# Mutating a minibinder against a DUF1993 domain-containing protein

The target is a DUF1993 domain-containing protein from Sphingomonadales.

Target sequence: MTIGLSKILKGSTAQAFRGLTTVLTKAKATAEAAGTAEEAYLSARLFPDMSDLKWQVQMITEFAVRGAARMTGTAQDDLPNLPMEGETFDALIQRIAECAEKVAAADDAVIDANADMKITMPVGPGQTMELDGETYVLSFFLPNLYFHVTTAYNLLRMQGVAIGKREYMGM

Starting binder sequence: MSEEERERAEEVLENVKVTVFLDGRMDEEEALEMGKELLEHYDVDYESVEEELDEAILEGKEYADEAEDERLYWGP

The two are predicted to dock like this:
């Protein structure tokens, strides 16, 4: 018996999104207690060429929905496009919940059957990458998921939100 | 400009082009401001590469228009 890619994709997403919800919830409480506008947190970025906290959340939630769709065989041009909306902590938390439901609804048996499926995707100007479903989940989806959730955590932590690894992990 | 400054400039300009391509919703003003901040951070004189920065931004925008969706996942 081997673990299916659906369990990896869905389990990792569910855990990461619980963590993301937790740190955003604490960030909201921190902003309220300090009388600080939420924009001060949501517009923070680690460096000028890095996306701000708002974008990190908007992007990773769409990324997970598109990843689940890709693993069910959805072609590149038919992948879901979600508006990059959510301008408050509450709106972002709601977006996370909605995207988590979409990922959870994807057909496990179809995802598991697609471990050898060829995936071709653009990765830069005039450049494409080919990988199979297993490599997509393990070497593209998981690294990106944690990269952006960790970036969101770090942006909040560096601004003094009282969070640590327990909150990051959704505990 | 020194050879080292030229090398830094070239790296910044490529980074700007790639970032604009990957973040297809960045408008030209945002991209220009980001580029100037990067040049300053890496000790590159903006006036020395002003046209090159404009070209990098334009090129990134043109690629973004062609690619549409996937680029979001390779950005910083």
């Amino acid at each position: 018996m081997t673990i299916g890619l659906s369990k990896i994709l869905k389990g990792s997403t569910a855990q990461a999104f619980r963590g993301l919800t937790t740190v955003l919830t604490k960030a909201k409480a921190t902003a309220e207690a300090a009388g600080t506008a939420e924009e001060a947190y949501l517009s923070a970025r680690l460096f000028p060429d890095m996306s701000d906290l708002k974008w990190q959340v908007q992007m990773i939630t769409e990324f997970a929905v598109r990843g689940a769709a890709r693993m069910t065989g959805t072609a590149q041009d038919d992948l879901p496009n979600l508006p990059m909306e959510g301008e408050t902590f509450d709106a972002l938390i709601q977006r996370i919940a909605e995207c988590a439901e979409k990922v959870a609804a994807a057909d496990d048996a179809v995802i598991d059957a697609n471990a050898d499926m060829k995936i071709t995707m653009p990765v830069g100007p005039g450049q494409t990458m080919e990988l199979d479903g297993e490599t997509y989940v393990l070497s593209f989806f998981l690294p990106n998921l944690y990269f952006h959730v960790t970036t969101a955590y770090n942006l909040l932590r560096m601004q003094g939100v009282a969070i640590g690894k327990r909150e990051y992990m959704g505990m | 400009m020194s050879e080292e400054e030229r090398e830094r400039a070239e790296e910044v300009l490529e980074n700007v082009k790639v970032t604009v391509f990957l973040d297809g919703r960045m408008d030209e003003e945002e991209a220009l401001e980001m580029g100037k901040e990067l040049l300053e951070h890496y000790d590159v004189d903006y006036e020395s590469v002003e046209e090159e920065l404009d070209e990098a931004i334009l090129e990134g925008k043109e690629y973004a228009d062609e690619a549409e969706d996937e680029r979001l996942y390779w950005g910083p």

All structures and outcomes here are predicted by computation, and none has been checked by experiment.

Step 1. The binder takes asparagine in place of both Thr19 and Asp69. Thr19, in helix 1, rests on the target's Asp49, while Asp69, in helix 3, just grazes the target's Arg66. The prediction is essentially unchanged, and the starting sequence remains the working design. Asn19 only brushes the target's Asp49 and Asn69 its Asn81, so these polar swaps seem to add little.

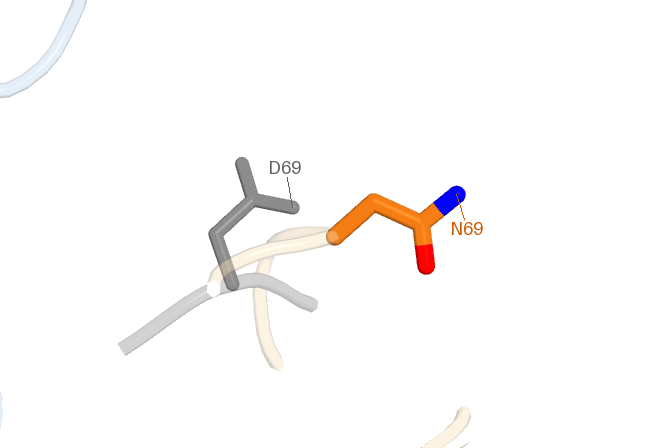
Asparagine in place of Asp69, with the old side chain gray and the new one orange; target residues, blue in the close-ups, are too distant to be drawn here. Only one of the repeated predictions is pictured each time, with dashes for its possible hydrogen bonds; the description keeps to bonds found in a majority of the models.

Step 2. Alanine goes in place of Arg25, tyrosine in place of Met34 and serine in place of Pro76. On the target, the loop residue Arg25 lies against Trp55 and Met84, Met34 of helix 2 against Pro48 and Asp49, and the terminal Pro76 against Asp49 and Met50. The variant scores below the working design and is dropped. It has no reliable docked position, so lost packing at any of these sites could be responsible.

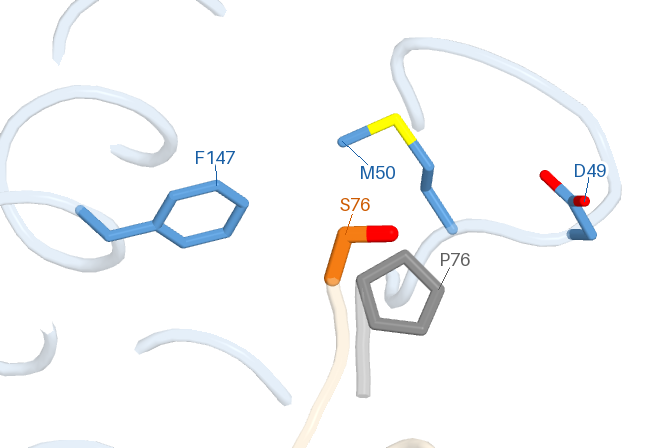
Serine in place of Pro76, with the target's Asp49, Met50 and Phe147.

Step 3. Helix 3 receives arginine in place of Tyr63 and glycine in place of Glu70. Tyr63 touches the target's Pro125; Glu70 pairs with the target's Arg66 and Arg70 and leans on its Met121 and Pro122. The calculation finds little difference, and the working design stays. Arg63 still reaches the target's Pro125, Gly70 makes no lasting contact, and the binder's Leu72 picks up the target's Pro122. The salt bridges of Glu70 appear dispensable in this pose.

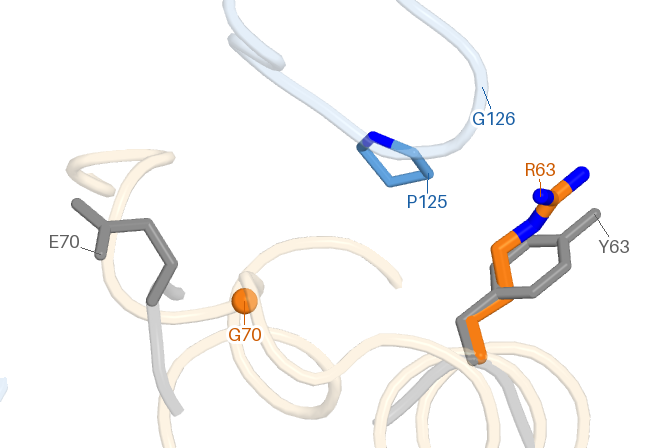
Glycine in place of Glu70 and arginine in place of Tyr63, with the target's Pro125 and Gly126.

Step 4. This step puts phenylalanine in place of Leu38 and lysine in place of Tyr63. Leu38, in helix 2, sits on the target loop of Phe47, Pro48 and Asp49, and Tyr63 on the target's Pro125. The pair is disfavored by the calculation and is not kept. No trustworthy pose emerges. Since position 63 has just accepted another long, positive side chain, a poor fit of the ring at 38 is the likelier cause, though it is not isolated.

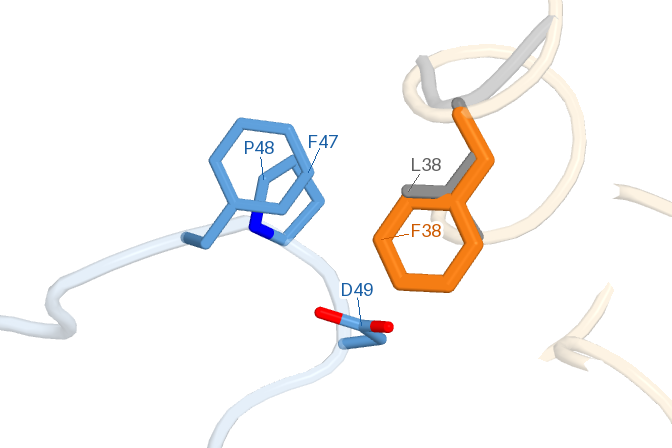
Phenylalanine in place of Leu38, overlaid on the earlier pose with the target's Phe47, Pro48 and Asp49.

Step 5. The mutations are threonine in place of Asn15, tyrosine in place of Arg25 and lysine in place of Glu70. Asn15, in helix 1, hydrogen-bonds to the target's Asp49, Arg25 lies on its Trp55 and Met84, and Glu70 pairs with its Arg66 and Arg70. The variant comes out about level, leaving the working design as it is. Thr15 packs against the target's Asp49, Tyr25 skims its Trp55, and Lys70 finds no steady partner. New contacts from the binder's Arg71 and Leu72 to the target's Glu62 and Pro122, respectively, may offset the losses.

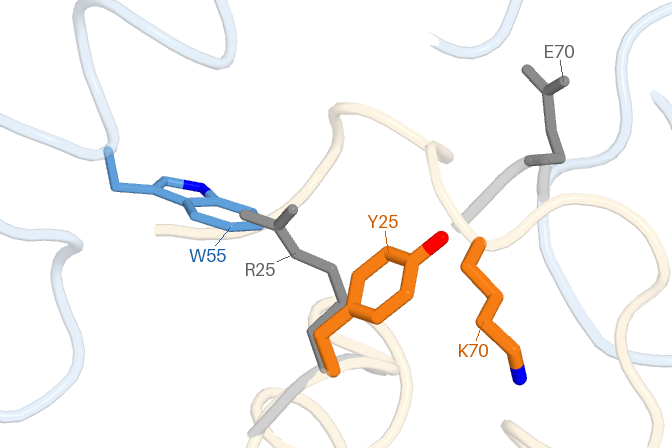
Lysine in place of Glu70 and tyrosine in place of Arg25, with the target's Trp55.

Step 6. Near the binder's C-terminus come glutamine in place of Arg71, phenylalanine in place of Leu72 and asparagine in place of Pro76. Arg71 has no regular partner, Leu72 only grazes the target's Trp55 and Met59, and Pro76 rests on its Asp49 and Met50. The modelled interface improves, and this becomes the working design. Phe72 settles onto the target's Met59, while Gln71 merely brushes its Pro122. Asn76 keeps the target's Met50, forms a backbone-to-backbone hydrogen bond with its Ser51 and bonds through the backbone to its Gln56. A larger hydrophobic group and a backbone NH, which proline lacks, could both help.

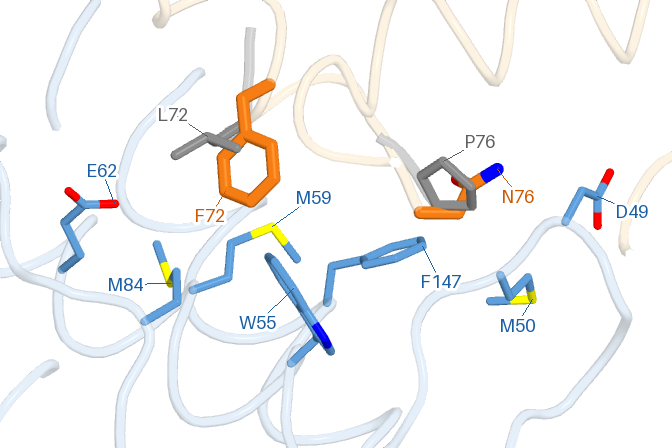
Asparagine in place of Pro76 and phenylalanine in place of Leu72, with target residues including Met50, Trp55 and Met59.

Step 7. Helix 3 now gets tyrosine in place of Glu68 and arginine in place of Gln71. Glu68 sits near a like charge, the target's Asp77, and Gln71 hardly meets the target's Pro122. The pair is predicted to strengthen binding and is carried forward. Tyr68 hydrogen-bonds to the target's Glu62 and lies on its Asn81, and the restored Arg71 packs against its Met59. The pose shifts: the binder's Phe21 leaves the target's Gly124 and Pro125, while the binder's Asp23 gains hydrogen bonds to the target's Ser51 and Trp55. Relief of charge repulsion plausibly contributes, but the gain may be spread across the new arrangement.

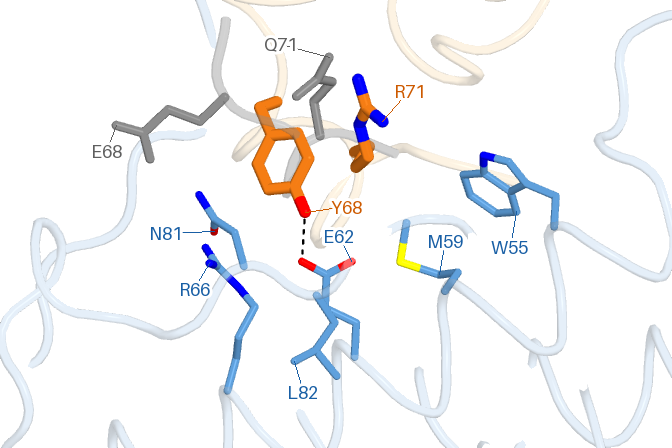
Tyrosine in place of Glu68 and arginine in place of Gln71, with target residues including Met59, Glu62 and Asn81.

Step 8. At the end of helix 1 and in the following loop, glutamine goes in place of Asp23 and Arg25, and leucine in place of Met26. On the target, Asp23 pairs with Arg45 and bonds to Ser51 and Trp55. Arg25 lies on the target's Trp55 and Met84, bonds to its Gln58 and pairs with its Glu87; Met26 skims its Arg45 and Pro48. The variant comes out behind in the prediction and is set aside. Gln23 bonds to the target's Ser51 and Asp49 backbone, Gln25 retains only its Trp55, and Leu26 has no stable contact. Neutral amides cannot replace the salt bridges, which probably accounts for part of the loss.

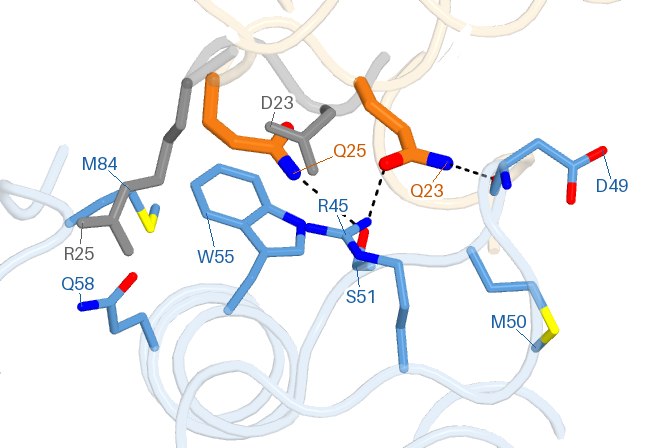
Glutamine in place of Arg25 and Asp23, with target residues including Arg45, Ser51, Trp55 and Gln58.

Step 9. The binder takes asparagine in place of Met34, arginine in place of His41 and glutamine in place of Gly75. In helix 2, Met34 covers the target's Pro48 and His41 its Phe47; Gly75, in the tail, lightly touches the target's Trp55 and His148. The modelled interface deteriorates sharply, so the working design stands. Asn34 largely loses the target's Pro48, although Arg41 holds its Phe47. Gln75 engages the target's Ser51 and Trp55, and the binder's Asp23 loses its bonds to those same residues, suggesting competition for the site.

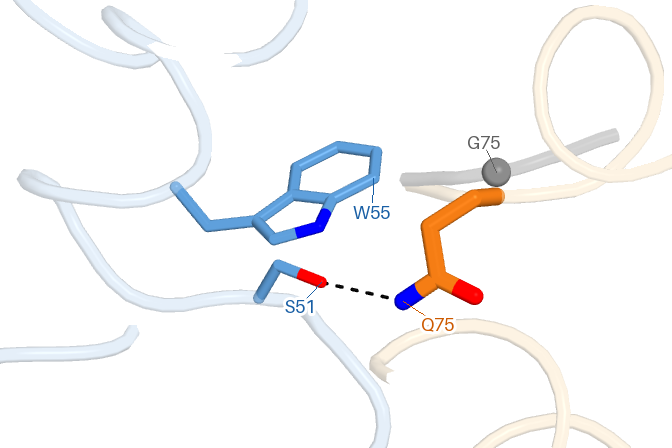
Glutamine in place of Gly75, with the target's Ser51 and Trp55.

Step 10. Here we have serine in place of Asn15, tyrosine in place of Thr19 and glycine in place of Leu38. All the original residues touch the target's Asp49, and Leu38 also covers its Phe47 and Pro48. The variant scores far below the working design and is discarded. The model cannot place it with confidence. Glycine removes a hydrophobic side chain and may loosen helix 2, but the helix 1 mutations could matter too.

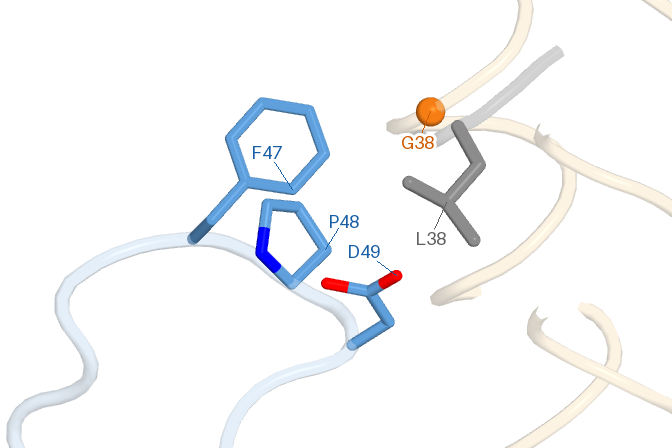
Glycine in place of Leu38, with the target's Phe47, Pro48 and Asp49.

Step 11. This step combines glutamate in place of Asp23, tyrosine in place of His41 and leucine in place of Phe72. Asp23 holds the target's Arg45, Ser51 and Trp55, and His41 its Phe47. Phe72, in the current pose, spans the target's Met59, Glu62, Phe63 and Arg66. The combination is predicted to weaken binding greatly and is not adopted. Tyr41 stays on the target's Phe47, but Glu23 keeps only its Ser51 and Leu72 no longer reaches its Phe63. The binder's Asn76 also loses its backbone bond to the target's Ser51. Both the longer acid and the smaller hydrophobe may fit less well.

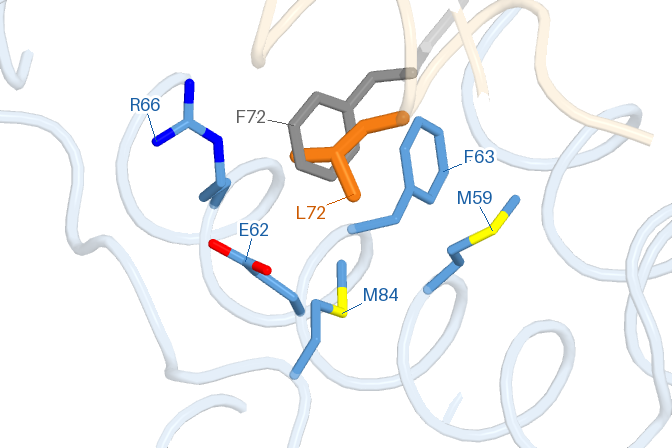
Leucine in place of Phe72, with target residues including Met59, Glu62, Phe63 and Arg66.

Step 12. Methionine goes in place of Leu38, phenylalanine in place of Tyr42 and histidine in place of Phe72. The first two sit in helix 2 against the target's Phe47 loop, and Phe72 against the target helix bearing Met59 and Phe63. The calculation strongly disfavors the variant, and it is dropped. Met38 and Phe42 preserve their predecessors' contacts, whereas His72 leaves its patch for the target's Trp55, and the binder's Asp23 loses its hydrogen bonds. The smaller, more polar ring at 72 is the natural suspect.

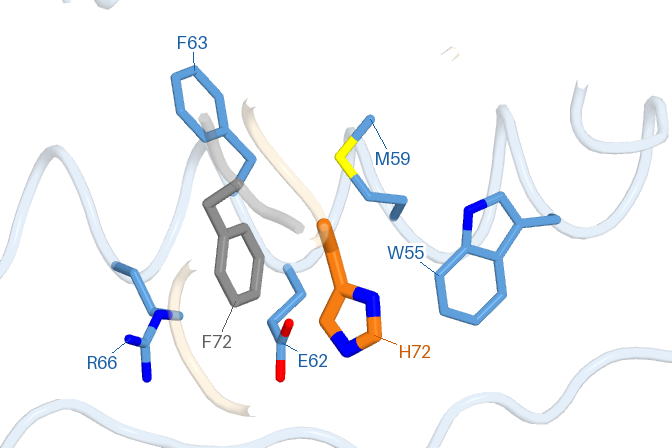
Histidine in place of Phe72, with target residues including Trp55, Met59 and Phe63.

Step 13. Helix 3 receives glutamate in place of Asp69, arginine in place of Glu70 and valine in place of Phe72. On the target, Asp69 pairs with Arg66, bonds to Gln76 and touches Pro122; Glu70 lies along Val123 and Gly124, bonding to the latter's backbone; Phe72 covers the Met59 patch. The design falls far behind in the prediction and is not retained. Glu69 only grazes the target's Arg66 and Gln76, Arg70 moves to its Pro122, and Val72 reaches just its Met59. Polar anchoring and hydrophobic cover shrink together, and either could explain the drop.

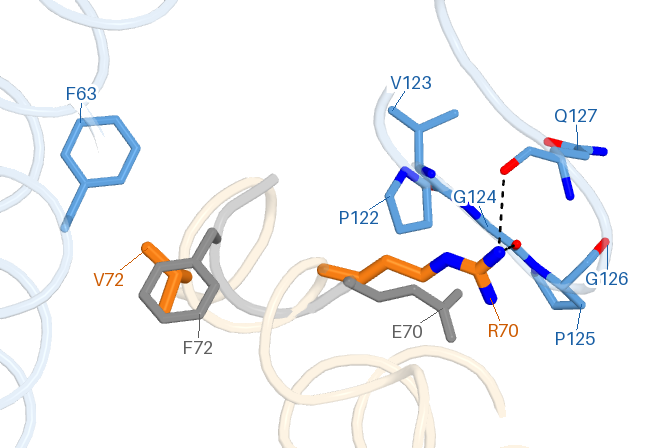
Arginine in place of Glu70 and valine in place of Phe72, with target residues including Phe63, Pro122, Val123 and Gly124.

Step 14. The mutations are tyrosine in place of His41, lysine in place of Ser48 and valine in place of Tyr73. His41 rests on the target's Phe47, Ser48 in helix 3 has no steady target contact, and Tyr73 lies on the target's Val123, Met129 and Phe140. The variant scores above the working design and replaces it. Tyr41 keeps the target's Phe47, Lys48 remains uninvolved, and Val73 holds the target's Val123 and Phe140. The binder's Trp74 gains packing on the target's Val123, while the binder's Glu70 loses its bond to the target's Gly124. Compact valine may let the helix end sit more closely, though the contacts do not single out a cause. Tyr41 now looks an unlikely culprit for step 11.

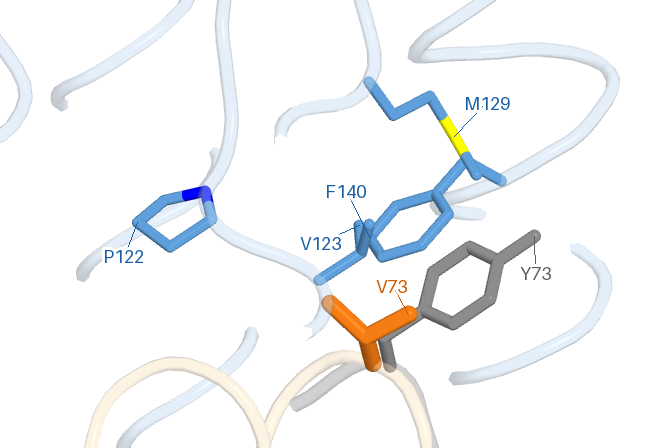
Valine in place of Tyr73, with the target's Pro122, Val123, Met129 and Phe140.

Step 15. Helix 2 takes asparagine in place of Leu38 and histidine in place of Tyr42. Both old residues touch the target's Phe47, and Leu38 extends over its Pro48 and Asp49. The modelled interface deteriorates, and the pair is left behind. His42 stays on the target's Phe47, but Asn38 gives up that ring and Pro48 and hydrogen-bonds to the target's Asp49, which the binder's Asn15 releases. Hydrophobic packing seems to be spent on a bond that merely replaces another.

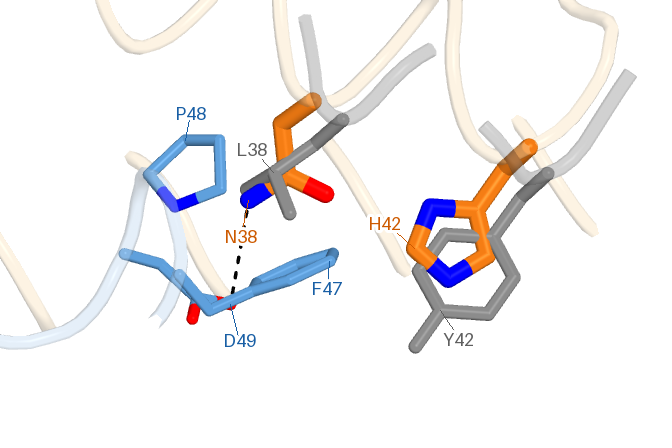
Asparagine in place of Leu38 and histidine in place of Tyr42, with the target's Phe47, Pro48 and Asp49.

Step 16. This step puts tyrosine in place of Glu70 and leucine in place of Phe72. Glu70 lies on the target's Val123 and Gly124, and Phe72 on its Met59, Glu62, Phe63 and Arg66. Predicted binding weakens markedly, so the working design is kept. Tyr70 spreads along the target from Pro122 to Pro125 and bonds to the Gly124 backbone. Leu72, however, again misses the target's Phe63, and the binder's Arg71 leaves the target's Met59. Broader contact at 70 apparently cannot make up for the missing ring at 72.

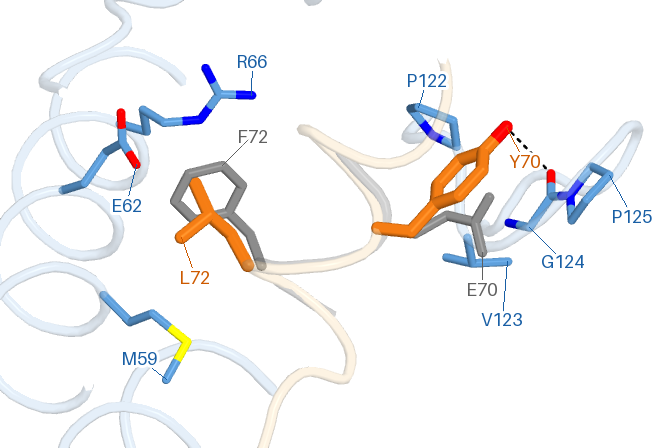
Leucine in place of Phe72 and tyrosine in place of Glu70, with target residues including Met59, Arg66 and Pro122 to Pro125.

Step 17. Lysine goes in place of Tyr63, phenylalanine in place of Arg71 and alanine in place of Gly75. Tyr63 skims the target's Gly124 and Pro125, Arg71 packs against its Met59, and Gly75 grazes its Trp55 and His148. The variant is heavily disfavored by the calculation and is dropped. Lys63 remains marginal, and Phe71 trades the target's Met59 for glancing contact with its Trp55 and Met84. Ala75 presses on the target's Trp55, and the binder's Asp23 loses its hydrogen bonds, as in step 9. Even a methyl group at 75 may crowd this site.

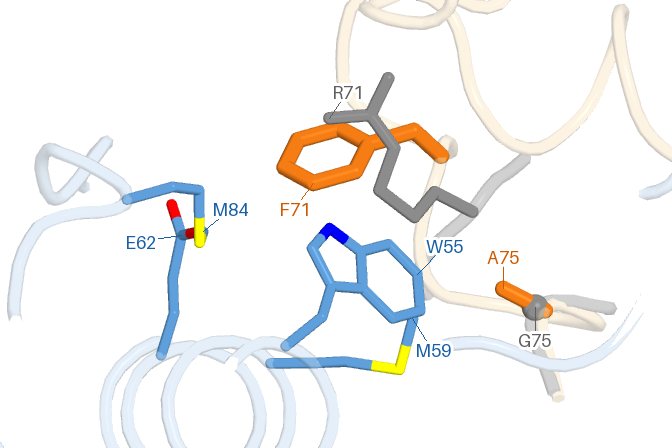
Phenylalanine in place of Arg71 and alanine in place of Gly75, with the target's Trp55, Met59, Glu62 and Met84.

The best design is the one from step 14, which scores far above the start and has a confidently predicted interface. It carries Tyr41, Lys48, Tyr68, Phe72, Val73 and Asn76, with Arg71 restored.

Final binder sequence: MSEEERERAEEVLENVKVTVFLDGRMDEEEALEMGKELLEYYDVDYEKVEEELDEAILEGKEYADEAYDERFVWGN

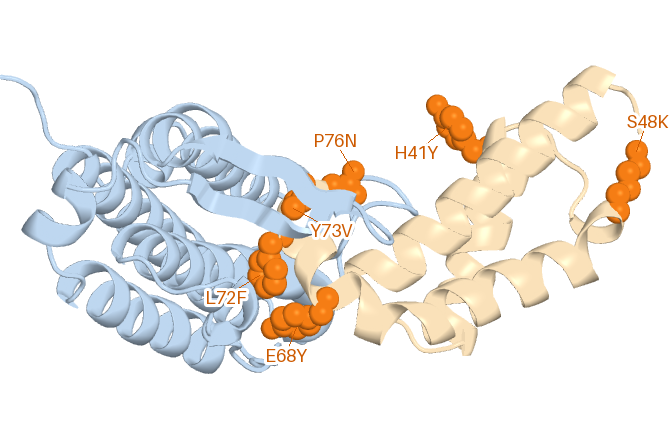
The final complex, with the target pale blue, the binder pale orange and the side chains that differ from the start as orange spheres.

No mutation is made alone, so the preferences for this target are inferred from patterns. The predictions most consistently favor phenylalanine at binder position 72, covering the target's Met59 and Phe63. Around it they favor Tyr68 bonding to the target's Glu62, Asp69 pairing with its Arg66, Arg71 on its Met59, and compact Val73 with Trp74 on its Val123. In the binder's tail they favor glycine at 75 and asparagine at 76, whose backbone can bond to the target's Ser51.

At the target's Phe47 to Asp49 loop, the predictions favor hydrophobic Leu38 and Met34 on the binder, with aromatic rings at 41 and 42. They also favor the binder's Asp23 for the target's Ser51 and Trp55, and its Arg25 for the target's Gln58 and Glu87. The disfavored designs suggest avoiding smaller or polar residues at binder position 72, a ring, glycine or amide at 38, any side chain at 75, and neutralizing 23 and 25 together. An acid at binder position 68, near the target's Asp77, also looks best avoided.